Substitutions in a minibinder against a molybdopterin synthase sulfur carrier subunit

The target was the molybdopterin synthase sulfur carrier subunit from Acetobacter: MTGTVNILYFAALREQLGREGQQVILPSNTMPVATLVQELRQHDAKLDEVFAATPRIRVAINQKLGGFDTCVKPGDELAFFPPMTGG

The starting design was a 91-residue minibinder: SPGNLSPENLRYLRRYRREDRRRFAILAKDYIQEALEERPDVSEEEIEEILEAVGAMSSEELMELLEILARDQDAAVARLRELKEEYKARQ

The predicted pose of the binder on its target:
């Protein structure tokens, strides 16, 4: 089935993008975060610029820390944020 | 260095603690996870157990722990291990 995911941006990513988040239609029942992000970056120049400039972007799915190889499905909430540690 | 919490990130944590507990909890867990990943004495399995226990903490307790972690990582790991054992005993 198709549906949407809710994306949130935290901390410096939220400020750099100028938005709290967005709702995105998933083109399939499930996909890795990496695939979704690639699609978003291809169609949003600002998102692409900010993500390219931010090393080691972190992701949480439904409030649990995850990776870009984690699969998401309709109804999931994704949060993207820069690493809290390191320089 | 890895494990350090910048003044900017500390300000985000303090703001979210007051304004958005969900975002606070996520950022706090990420800070803890990244700090523990730098340590050779903590396994991936132990990190998962610690993060589960951390998820049950109040935001006030969690903020105090983050402040310990930022200044004395050895003390924070010892405290996190205590919290992990307490959490497991209640399960």

The site combined hydrophobic target side chains (Phe10, Leu65, Phe81 and, in the C-terminal tail, Met84) with charged ones, including Glu15, Glu20, Arg58 and Glu77. The binder's first helix lay against target Ala11 and Ala12, while its second crossed the two phenylalanines. All structures and outcomes here were computed, and none was measured experimentally. Each variant was compared with the parent sequence, meaning the best design up to that point.

The Y12Q variant was predicted to bind more weakly than the parent sequence and was dropped. In the binder's first helix, Tyr12 had rested against target Ala11, Ala12 and Glu15, hydrogen bonding to Glu15 and the Ala12 backbone. Glutamine kept only the Ala11 contact and the Glu15 bond, and the binder shifted. The ring probably covered this patch better than a slender polar chain could.

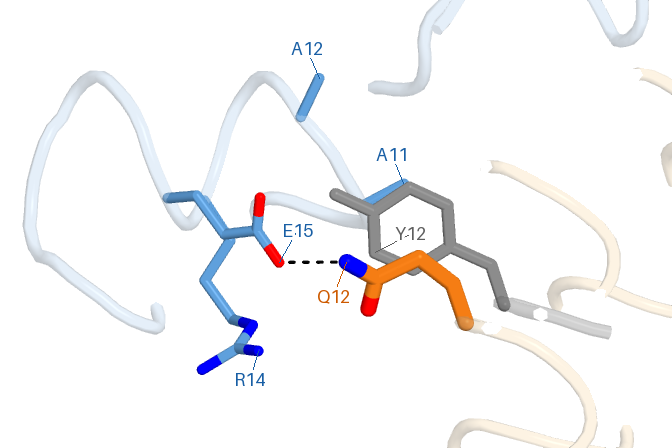
Y12Q near target Ala11, Ala12, Arg14 and Glu15, with the old side chain gray, the new one orange and target residues blue. In every panel, a dashed line is a polar contact in that particular model; a bond that most other predictions lack is treated as absent in the text.

The computed binding call for Y16Q was a large loss. Binder Tyr16, a turn further along, had touched target Ala11 and hydrogen bonded to its backbone, whereas glutamine found no lasting partner. Binder Tyr12 also lost contacts with target Ala12 and Glu15, despite gaining a bond to the Ala11 backbone, suggesting that the two tyrosines seated the helix together.

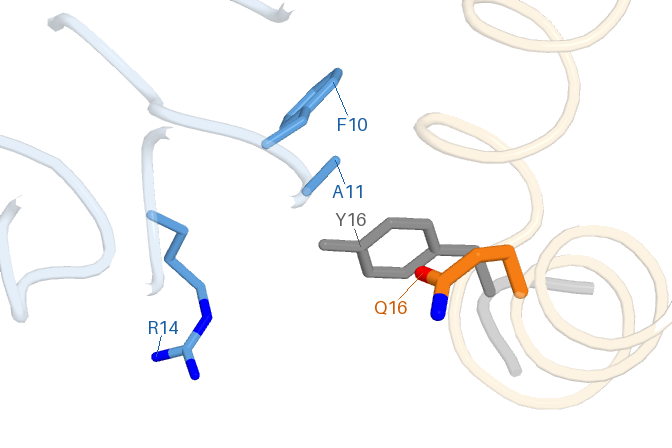
Y16Q beside target Phe10, Ala11 and Arg14.

As modelled, L5F+E8W bound far less tightly than the parent sequence. Binder Leu5, in the N-terminal loop, had leaned on target Met84, while Glu8 in the first helix only grazed target Ala12. The variant could not be placed reliably on the target. Crowding by the larger rings was possible, but neither substitution could be blamed individually.

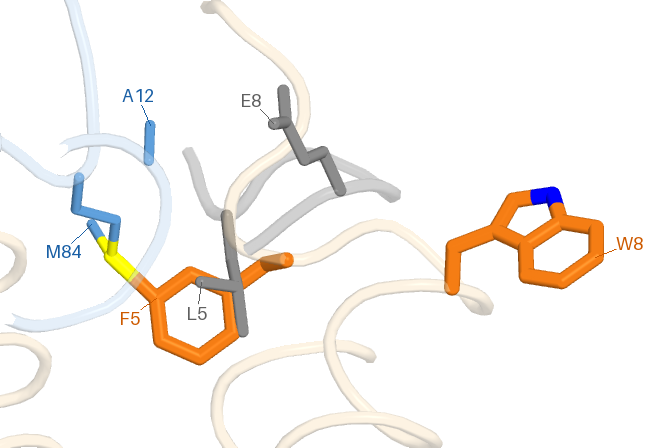
L5F+E8W with target Ala12 and Met84.

The R23K+Y31Q variant, altered twice in the second helix, was expected to show much weaker binding. Lysine preserved binder Arg23's contact with target Phe10 and its salt bridge to Glu20. Glutamine at binder position 31 still reached target Met84 but lost the tyrosine's contact with Thr85. Reduced aromatic coverage of the tail was a plausible cause, although the lysine may have contributed.

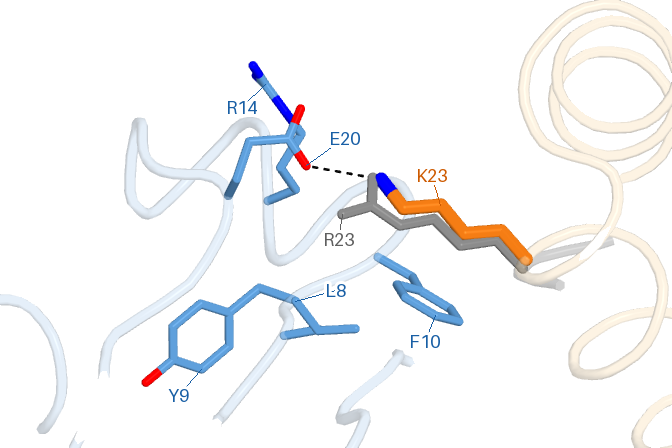
R23K among target Leu8, Tyr9, Phe10, Arg14 and Glu20.

For R22K, the predicted call was essentially no change, so arginine stayed. At this second-helix position, lysine retained the salt bridge to target Glu77 and the contact with Gln63, but no longer hydrogen bonded to Gln63. That bond therefore seemed dispensable while the charge pairing remained.

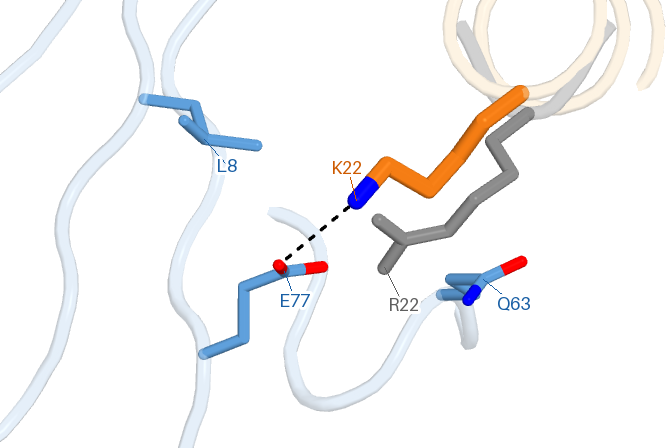
R22K with target Leu8, Gln63 and Glu77.

The K29V variant was modelled as binding far less tightly than the parent sequence. Binder Lys29, in the second helix, had lain against target Leu65, and with valine no dependable arrangement of the complex emerged. A short, beta-branched side chain may have lacked the reach of lysine's hydrocarbon stem, or suited the helix poorly.

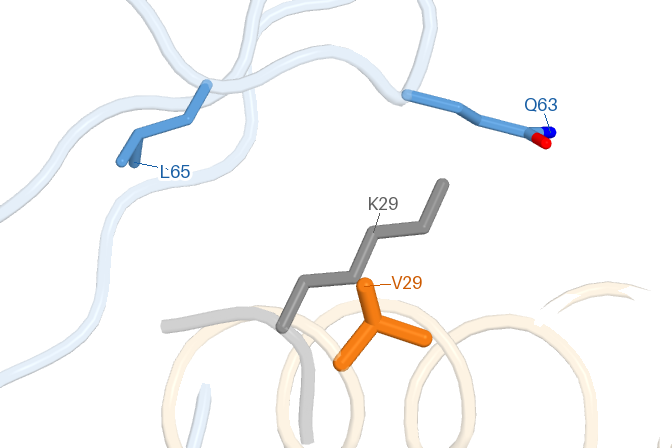
K29V near target Gln63 and Leu65.

E37R was predicted to strengthen binding, and this variant became the parent sequence. Binder Glu37, in the second helix, had made no persistent target contact. Arginine sat near target Arg58, a normally repulsive pairing, while binder Glu34 lost its salt bridge to target Arg56 and its hydrogen bond to Thr85. These contacts did not explain the gain.

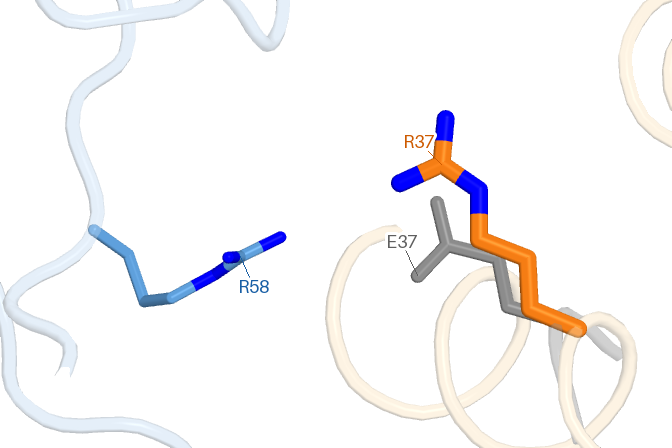
E37R next to target Arg58.

The computed call for R15D+Y31N was a large loss. Binder Arg15, in the first helix, had formed a salt bridge with target Glu15 while lying near Arg14, and binder Tyr31 had covered target Met84 and Thr85. The variant's placement was too uncertain to interpret. Aspartate could have repelled Glu15, asparagine could have left the tail uncovered, or both.

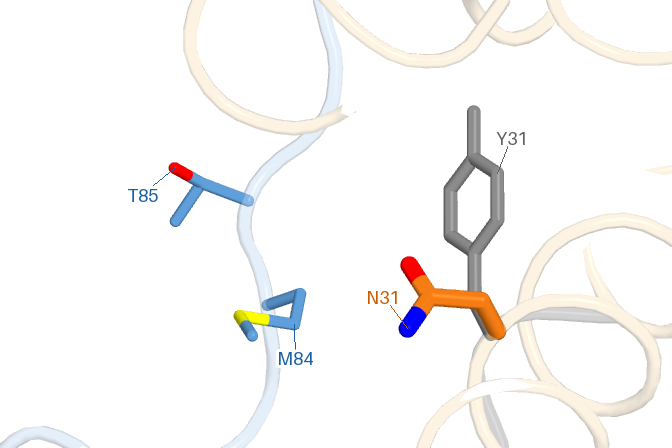
Y31N with target Met84 and Thr85.

In the prediction, E8R bound about as tightly as the parent sequence, and it was not kept. Binder Glu8 had only brushed target Ala12, and arginine made no sustained contact. Charge apparently mattered little at this edge of the interface.

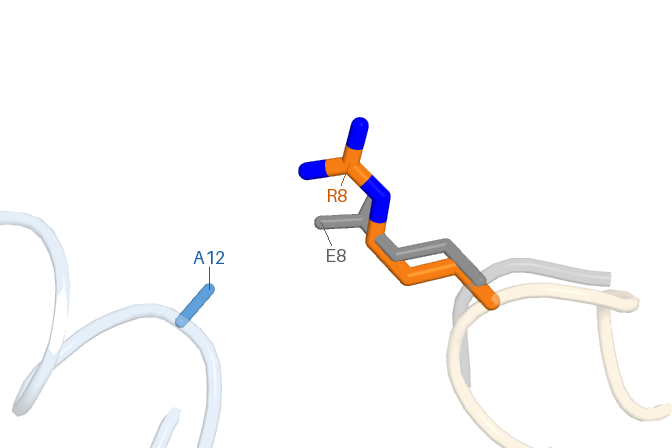
E8R near target Ala12.

The Q33E variant was expected to bind more strongly and was carried forward. In the second helix, glutamate kept glutamine's contact with target Leu65 and added a hydrogen bond to its backbone, where a carboxylate can accept from the amide NH. The binder also shifted, bringing its Ser6 against target Met84, Thr85 and Gly86, while losing contacts that included binder Tyr12's bond to target Glu15. The gain may have reflected the new bond, the reseating or both.

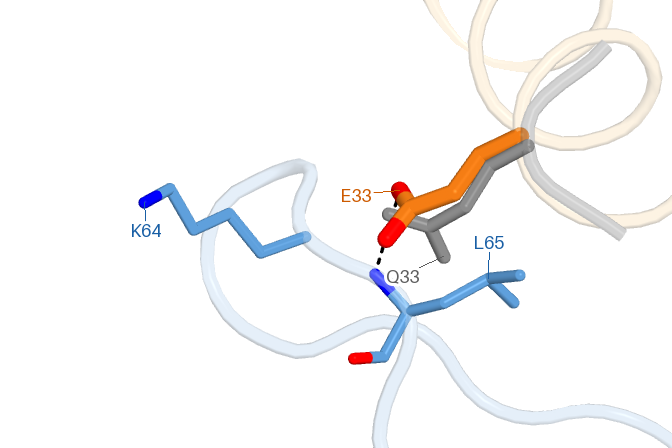
Q33E beside target Lys64 and Leu65, with the old binder laid onto the new pose.

The predicted call for R15Y+Y31I was a large loss. In the parent sequence, binder Arg15 paired with target Glu15, and binder Tyr31 now lay against target Phe81, Pro83 and Met84, hydrogen bonding to the Pro82 backbone. No trustworthy complex was obtained for the variant. Tyrosine could not supply that salt bridge, nor isoleucine that side-chain hydrogen bond, so either might have been responsible.

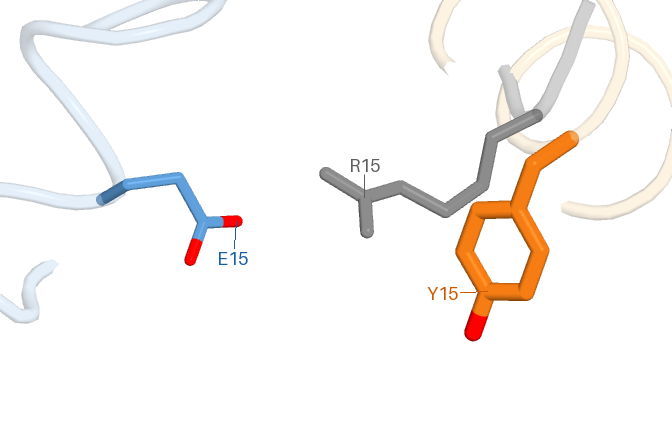
R15Y near target Glu15, with the variant laid onto the earlier design's pose.

As computed, Q73N bound about as tightly as the parent sequence, which was retained. Both amides, in the binder's fifth helix, only skimmed target Met84, which probably explained the indifference to length. Binder Ser6 lost its bond to the target Gly86 backbone without evident cost.

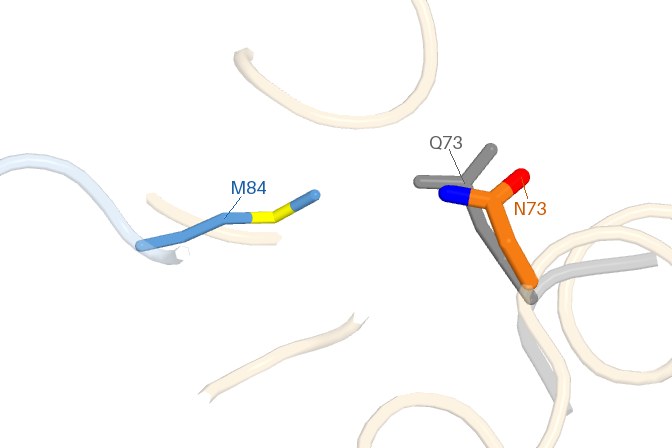
Q73N with target Met84.

The S1D variant was predicted to show far weaker binding. Ser1, at the binder's N terminus, had no stable contact with the target, yet with aspartate the binder could not be positioned with any certainty. The contacts offered no explanation.

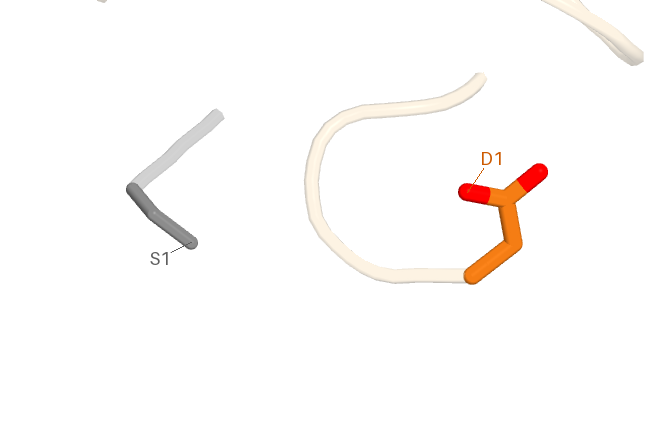
S1D with the variant laid onto the earlier design's pose and no target residue close enough to draw.

The computed call for D30A+Y31W was a gain, and both substitutions entered the parent sequence. Alanine kept binder Asp30's contact with target Phe81. Tryptophan preserved the tyrosine's contacts with target Phe81, Pro83 and Met84 and its bond to the Pro82 backbone, and also pressed against Pro82. Binder Ser6 and Lys29 lost bonds to the target backbone. The broader ring may have fitted the proline stretch better, and removing a charge beside Phe81 may have helped, but their effects were not separated.

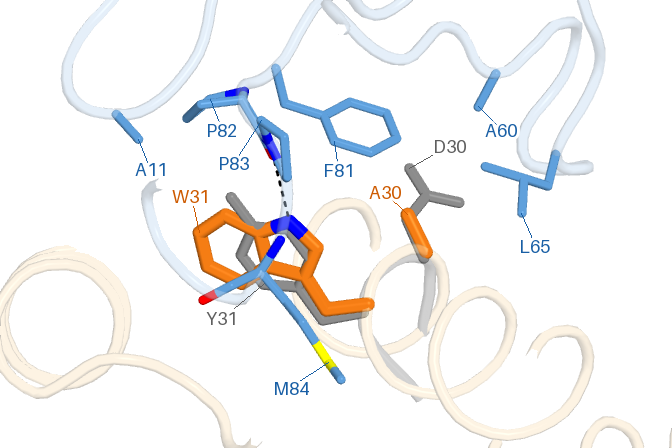
D30A+Y31W among target Ala11, Ala60, Leu65, Phe81, Pro82, Pro83 and Met84.

The A35G variant was modelled as binding about as tightly as the parent sequence and was set aside. Removing this second-helix methyl group left only a faint contact with target Met84. Binder Trp31 gained contact with target Ala11, and binder Glu34 with target Pro83, perhaps compensating.

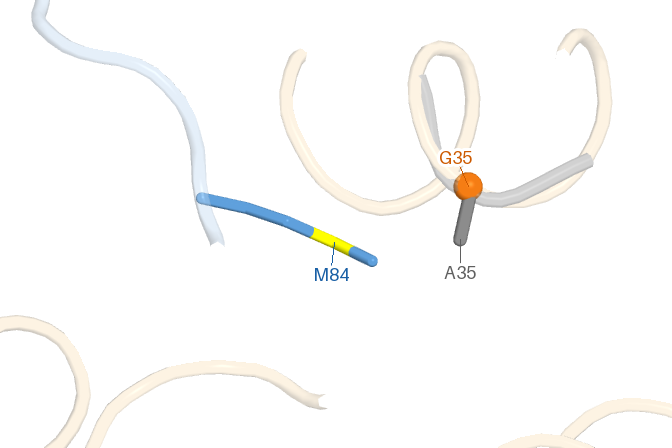
A35G beside target Met84.

I26M was expected to give binding on par with the parent sequence and was not adopted. Binder Ile26, in the second helix, had touched target Phe10 and Gln63. Methionine kept both contacts and also reached target Leu8, suggesting that either hydrophobic side chain filled the space adequately.

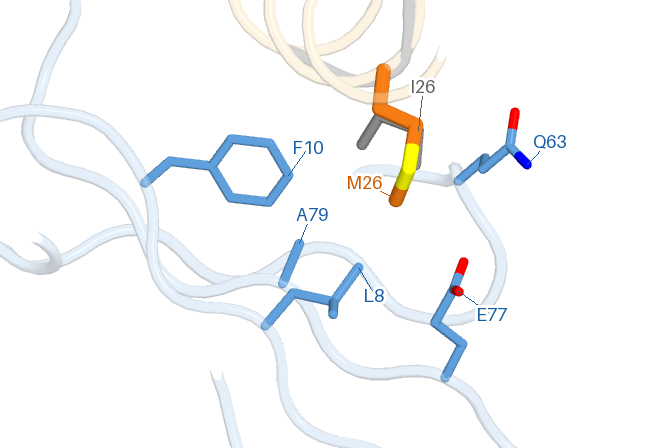
I26M with target Leu8, Phe10, Gln63, Glu77 and Ala79.

The best design carried D30A+Y31W+Q33E+E37R and had a confidently modelled interface, with predicted binding far better than at the start: SPGNLSPENLRYLRRYRREDRRRFAILAKAWIEEALRERPDVSEEEIEEILEAVGAMSSEELMELLEILARDQDAAVARLRELKEEYKARQ

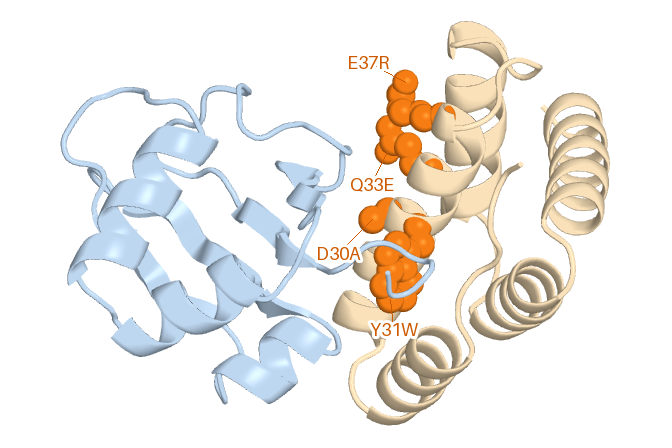
The final complex, with the target pale blue, the binder pale orange and side chains that differ from the start as orange spheres.

Overall, the predictions favored a binder helix presenting nonpolar surface to target Phe10, Phe81 and the proline stretch: isoleucine or methionine at 26, leucine at 27 (never varied), and alanine at 30 together with tryptophan at 31. They also favored binder Tyr12 and Tyr16 around target Ala11, and binder Glu33 at the target Leu65 backbone. At the rim, binder Arg15, Arg22 and Arg23 paired with target Glu15, Glu77 and Glu20 respectively, with lysine serving about equally at 22, and binder Glu34 paired with target Arg58. Binder Arg37 was preferred for unclear reasons.

The predictions argued against glutamine at binder position 12 or 16, valine at 29, aspartate at 1, and the combination of bulky rings at 5 and 8. Every variant lacking an aromatic ring at 31 also fared much worse, although each carried a second substitution.